The target is a nuclear transport factor 2 family protein from Actinomycetota, and the sequence used here may be one domain of it. The binder is a 113-residue nanobody. Every structure below is computed, and every change in binding is a model's judgement of a predicted interface, with nothing measured.

Target: MNPRRLTYTSALERWDRDGIVDALSEDVVIHVAVHDGAMPGKDIARFLFGVLAEELGPMHVTDEIMEDHKAVVLFETSIGEHTAQGLNVMTLDPAGAITELTVFFRPLESLQRIADVIGARMAARFGPAPP

Starting design: DVQLVESGGGLVQPGGSLRLSCAASESIAGIRVLAWYRQGPGEQRELVAVILNKGNALYADSVKGRFTISRDNAKNMVYLLMSNLRPEDTAVYYCNRSSSDPWGQGTQVTVSS

Residues are numbered sequentially along each chain, with no antibody numbering scheme.

The starting design sits against the target with all three CDRs and part of its framework. In CDR1, R32 lies against target D27 and V29 and reaches T99 and E100, while V33 rests on target D27, P40 and G41. From CDR2, V50, L52 and L58 gather around target P40, and framework L47 meets target I44 and F126. Binder Y59, D61 and K64 follow the target's C-terminal stretch from A124 to P130. In CDR3, S98 and S100 hydrogen-bond to target E26, while S99 and framework Y37 do the same with target D43.

Each mutant is made from the working design, the best so far, and compared with it.

## Mutant 1: S100→D

Binder S100, in CDR3, starts with a hydrogen bond to target E26. With aspartate here, the nanobody is expected to be a stronger binder.

D100 forms a salt bridge with target K42. It also sits near the like charge of target E26, as binder D101 now does, but the new ion pair probably outweighs that repulsion. S100→D enters the working design.

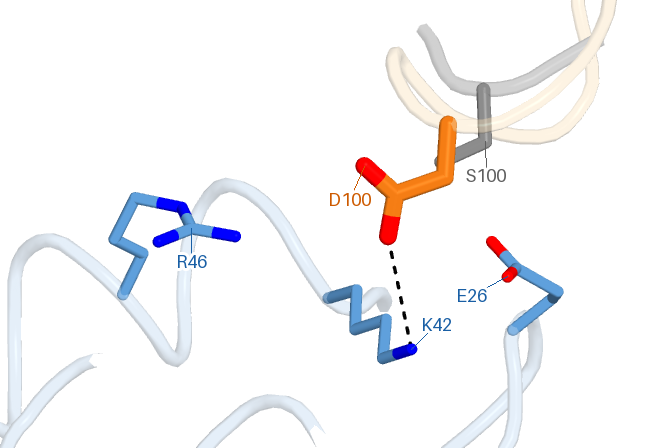
S100→D beside target E26, K42 and R46, with the old side chain in gray, the new one in orange and target residues in blue. These views use one predicted model apiece and draw its polar contacts as dashes; only those that persist from model to model count as bonds in the text.

## Mutant 2: R32→M

R32 in CDR1 lies along target D27 and V29, hydrogen-bonds to the backbone of D27 and T99, and pairs with target E100. The methionine mutant is expected to be a much weaker binder.

The model cannot place it on the target with confidence, so its contacts are unknown. Methionine keeps a long, flexible chain but lacks the charge and hydrogen-bond donors, which suggests that arginine's polar tip matters here. R32 stays.

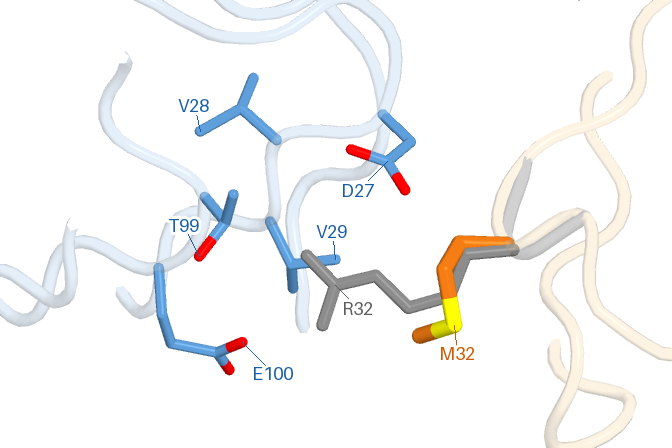
R32→M laid onto the earlier design's pose, with target D27, V28, V29, T99 and E100.

## Mutant 3: D101→E

The CDR3 residue D101 sits close to target E26, acid beside acid. Lengthening it to glutamate is expected to leave binding about the same.

E101 is also close to E26. The extra methylene leaves the charge mismatch in place, which likely explains the lack of change. The edit is not kept.

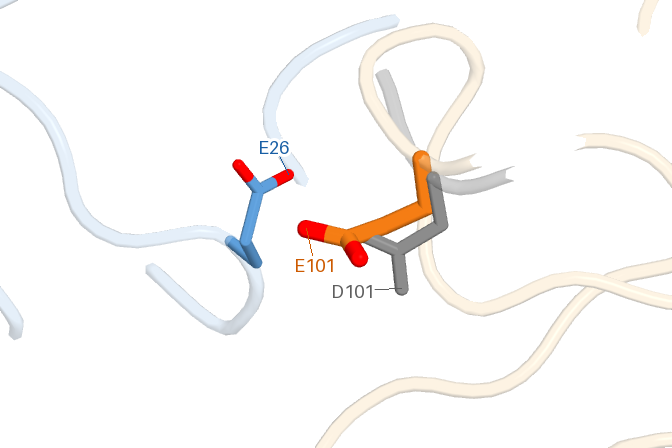
D101→E next to target E26.

## Mutant 4: V33→M

V33, in CDR1, rests against target D27, P40 and G41. A far weaker binder is expected when methionine replaces it.

M33 touches the same three residues, but packing is lost elsewhere: binder Y37 against target D43, L47 against F126, and L58 against M39. The longer side chain may prop the two surfaces apart, disturbing contacts well beyond its own. The working design keeps valine.

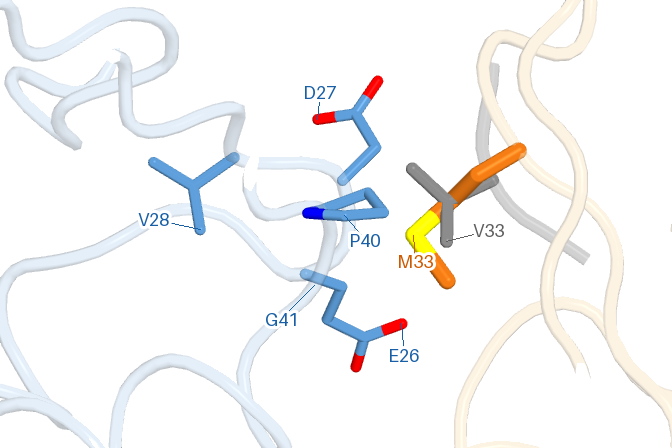
V33→M among target E26, D27, V28, P40 and G41.

## Mutant 5: D100→Y

Binder D100 holds the salt bridge to target K42 while lying near target E26. The tyrosine version is expected to be a weaker binder.

Y100 leans on target V21 and K42. It removes the like-charge contact but gives up the ion pair, and the ring's packing apparently does not make up the difference. Aspartate, now favored over both serine and tyrosine, remains.

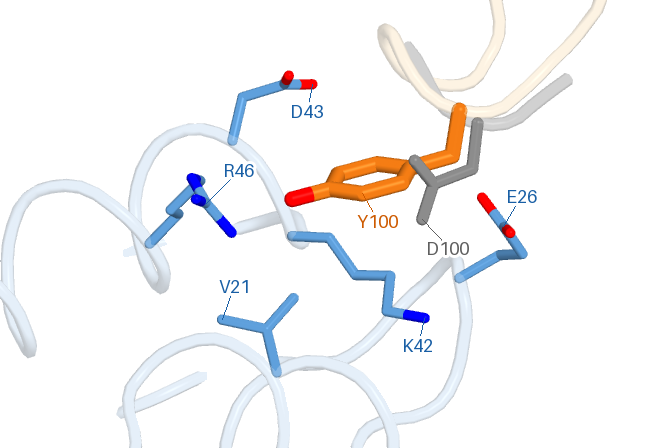
D100→Y with target V21, E26, K42, D43 and R46.

## Mutant 6: D101→G

Binder D101 still faces the negative charge of target E26, and this edit removes its side chain. The result is expected to be a stronger binder.

G101 hardly contacts E26, which now forms a salt bridge with binder R97. Binder R32 and V33 each gain a backbone hydrogen bond to target D27, while D61 loses its packing on target A124. Since glutamate changed little, the likely benefit is removal of the acid, letting the binder settle against this negative patch. D101→G is carried forward.

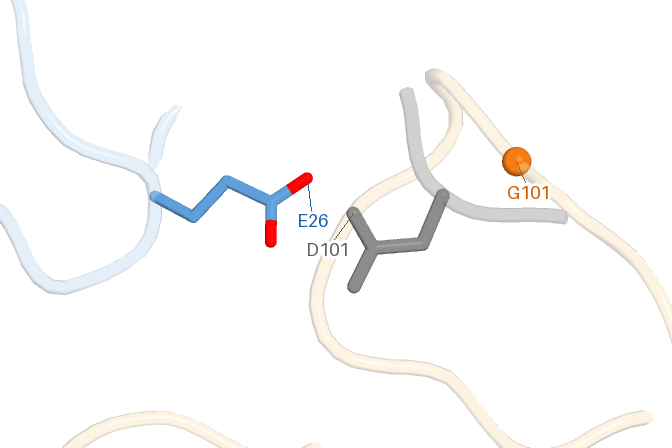
D101→G next to target E26.

## Mutant 7: R97→F

In the working design, R97 of CDR3 makes salt bridges with both target E26 and D27. Phenylalanine in its place is expected to give a much weaker binder.

No reliable pose emerges. A nonpolar ring cannot balance two adjacent carboxylates, so the loss of positive charge is a plausible cause. Arginine is retained.

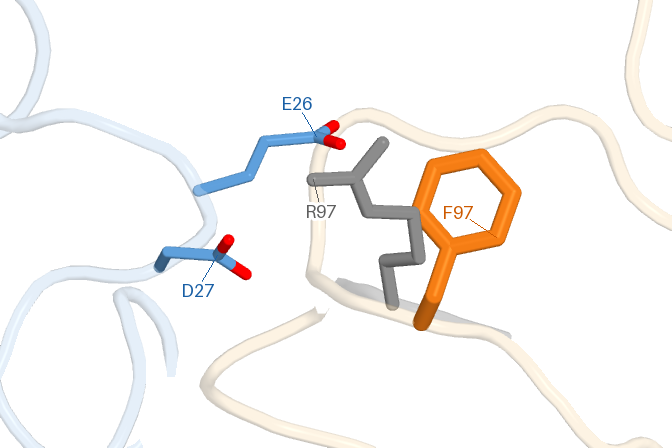
R97→F laid onto the earlier design's pose, with target E26 and D27.

## Mutant 8: S99→Y

Binder S99, in CDR3, hydrogen-bonds to target D43 through both its backbone and its side chain. With tyrosine, the design is expected to be a far weaker binder.

Y99 merely lies against D43, and both bonds are gone. Binder R32 and V33 lose their backbone bonds to target D27, and binder K64 trades packing on target P130 for a hydrogen bond to the backbone of A123. The ring seems too large for the close approach that serine allows, shifting the whole interface. S99 stays.

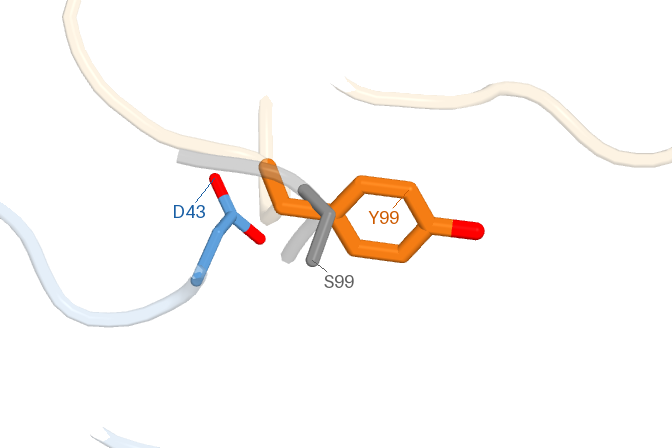
S99→Y against target D43.

## Mutant 9: R32→I

Binder R32 now has a backbone hydrogen bond to target D27, on top of its other contacts with target D27, V29, T99 and E100. The isoleucine mutant is expected to be a much weaker binder.

Its placement on the target is uncertain. Neither flexible methionine nor branched isoleucine stands in for arginine, which supports the idea that this site needs the salt bridge and side-chain hydrogen bonds as well as packing. The edit is dropped.

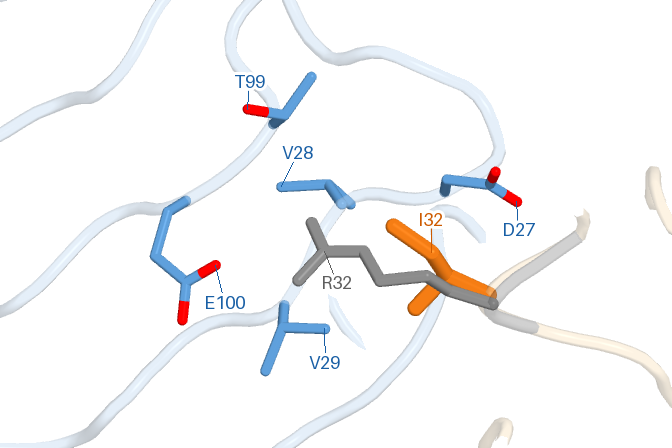
R32→I laid onto the earlier design's pose, with target D27, V28, V29, T99 and E100.

## Mutant 10: L58→Y

L58 in CDR2 nestles among target M39, P40, I44, G127 and P128. A weaker binder is expected from the change to tyrosine.

Y58 hydrogen-bonds to the backbone of target A38 and touches A38, P40, G127 and P128, but leaves M39 and I44. Binder S98 also loses its bond to target E26. The flat ring probably fits this nonpolar patch less well than a branched aliphatic chain. Leucine is kept.

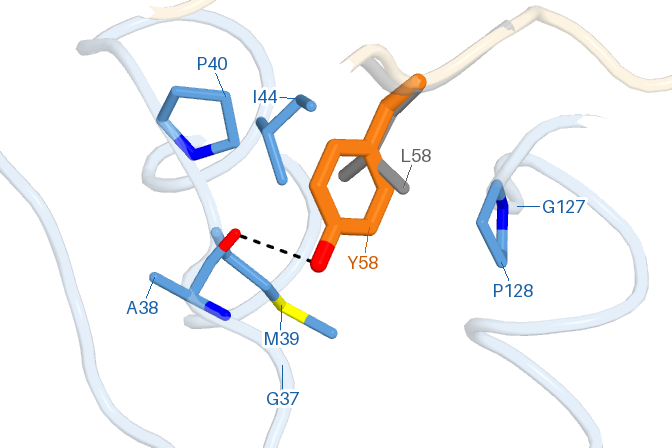
L58→Y among target G37, A38, M39, P40, I44, G127 and P128.

## Mutant 11: S98→G

The CDR3 residue S98 makes a hydrogen bond to target E26. Trimmed to glycine, it is expected to yield a far weaker binder.

The model finds no pose it can trust. Glycine removes the hydroxyl and makes the backbone more flexible, and either could unsettle CDR3; this mutant cannot separate the two. S98 remains.

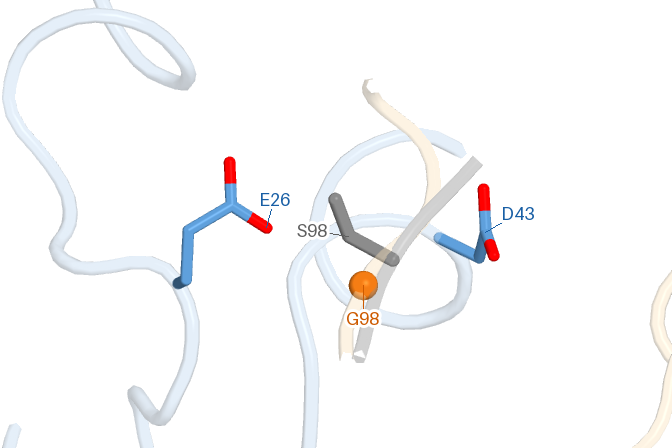
S98→G near target E26 and D43.

## Mutant 12: G101→S

Binder G101 only grazes target E26. With serine here, the nanobody is expected to be a stronger binder.

S101 hydrogen-bonds to E26, while binder R97 gives up its salt bridge to E26 and keeps the one to target D27. Binder D100 is now near the like charge of target D22 instead of E26. A simple reading fits all four residues seen at position 101: the two acids repel E26, glycine relieves the repulsion, and serine adds a bond without adding charge. G101→S joins the working design.

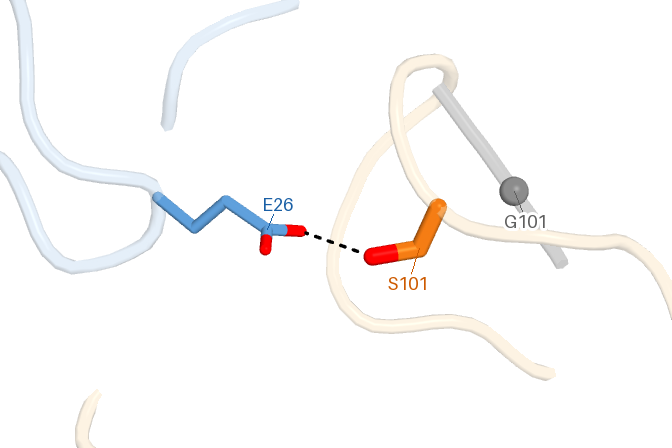
G101→S next to target E26.

## Mutant 13: L58→I

Binder L58 contacts target M39, P40, I44, G127 and P128. Its isomer isoleucine is expected to make neither a stronger nor a weaker binder.

I58 exchanges target M39 for F126 and keeps the other four, while binder V50 picks up target I44. Unlike tyrosine, it preserves the I44 contact, and the patch appears to accept either aliphatic shape. The working design stays with leucine.

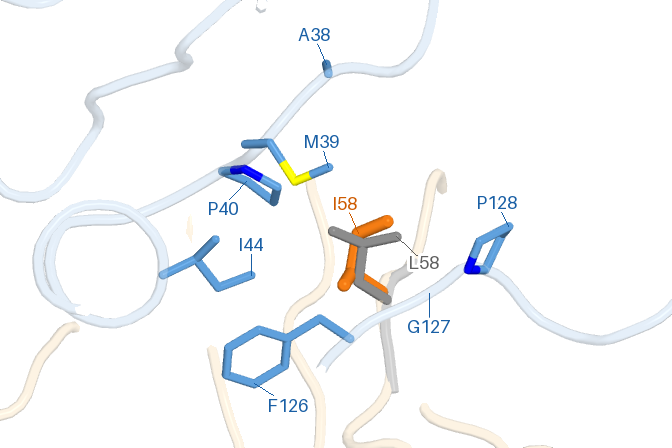
L58→I among target A38, M39, P40, I44, F126, G127 and P128.

## Mutant 14: V50→M

V50, in CDR2, sits against target P40. The methionine mutant is expected to be a much weaker binder.

There is no dependable pose to inspect. Binder V33, L52 and L58 also crowd around P40, so there may simply be no room for a longer side chain. V50 is retained.

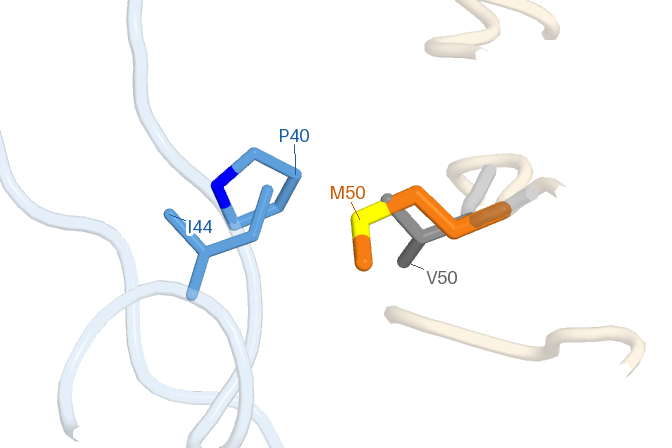
V50→M laid onto the view of target P40 and I44.

## Mutant 15: G30→K

G30 in CDR1 makes only marginal contact with target D27. Lysine is expected to leave binding essentially unchanged.

K30 is just as peripheral and forms no salt bridge. A positive charge seems to offer little unless it actually reaches one of the target's acids. The edit is not adopted.

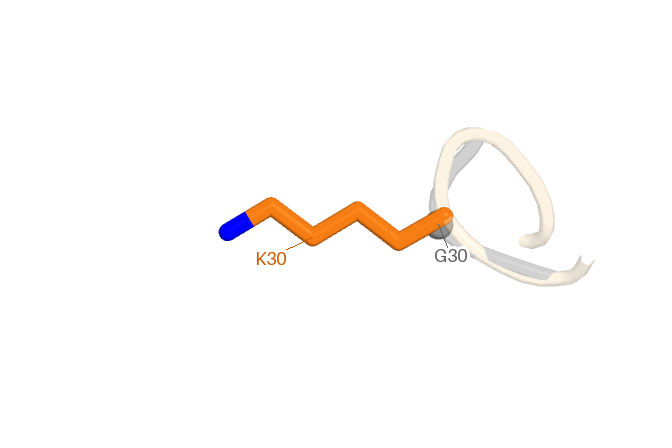
G30→K, with no target residue close enough to be drawn.

## Mutant 16: L58→Y

This edit returns with S101 in place, and binder L58 still touching target M39, P40, I44, G127 and P128. Once again, the mutant is expected to be a weaker binder.

Y58 makes the same bond to the backbone of target A38 and again leaves M39 and I44. This time binder S98 loses no bond, which points to the local fit as the cause. Isoleucine gave up M39 without penalty, so I44 may be the more important loss. L58 stays.

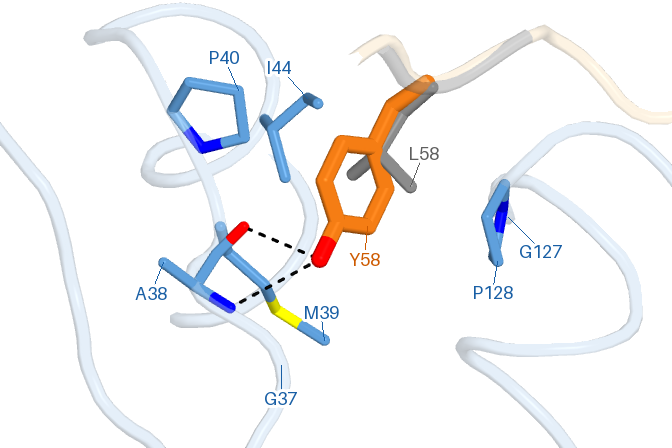
L58→Y with target G37, A38, M39, P40, I44, G127 and P128.

## Mutant 17: R97→Y

Binder R97 now has a single salt bridge, to target D27. Replacing it with tyrosine is expected to produce a far weaker binder.

As with phenylalanine, the model cannot settle on a pose. Adding a hydroxyl to the ring does not help, suggesting that the position needs arginine's charge, its flexible shape, or both. R97 is kept.

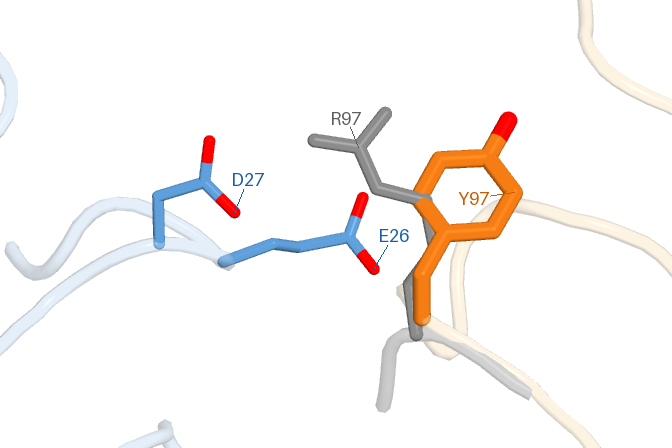
R97→Y laid onto the earlier design's pose, with target E26 and D27.

## The final design

The best design is mutant 12, which carries S100→D + D101→S relative to the start, the second edit reached by way of glycine. It is expected to be a much stronger binder than the starting design, and its interface is predicted with confidence.

Final design: DVQLVESGGGLVQPGGSLRLSCAASESIAGIRVLAWYRQGPGEQRELVAVILNKGNALYADSVKGRFTISRDNAKNMVYLLMSNLRPEDTAVYYCNRSSDSPWGQGTQVTVSS

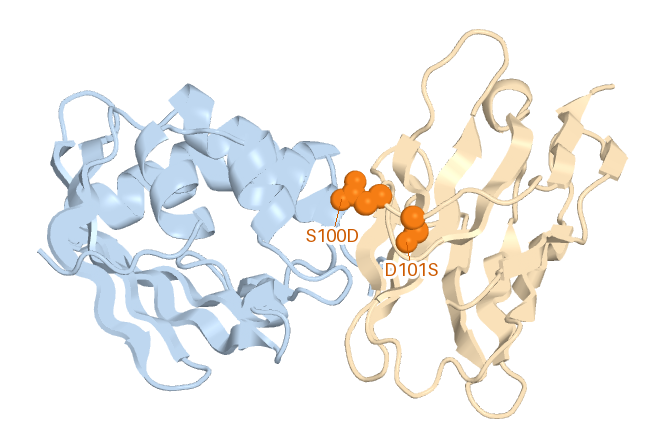
The final complex, with the target in pale blue, the binder in pale orange and the side chains that differ from the start as orange spheres.

## What this target wants

At the target's acidic residues, the predictions favor well-placed arginines and small hydrogen-bond donors. Binder R32 spans target D27, V29, T99 and E100, and binder R97 pairs with target D27. Serines at binder 98 and 101 bond to target E26, and the serine at 99 bonds to target D43. An acid is favored at binder 100, where it reaches target K42, but disfavored one position along, where it faces E26.

Around target P40 and I44, the predictions favor compact aliphatic side chains: valine at binder 33 and 50, and leucine or isoleucine at 58. Binder Y37, L47, L52, Y59, D61 and K64 also contribute contacts, including backbone bonds to the target's C-terminal stretch, but none was varied.

The changes to avoid, on these predictions, are uncharged replacements for either arginine, methionine at binder 33 or 50, tyrosine at 58, 99 or 100, and glycine at 98.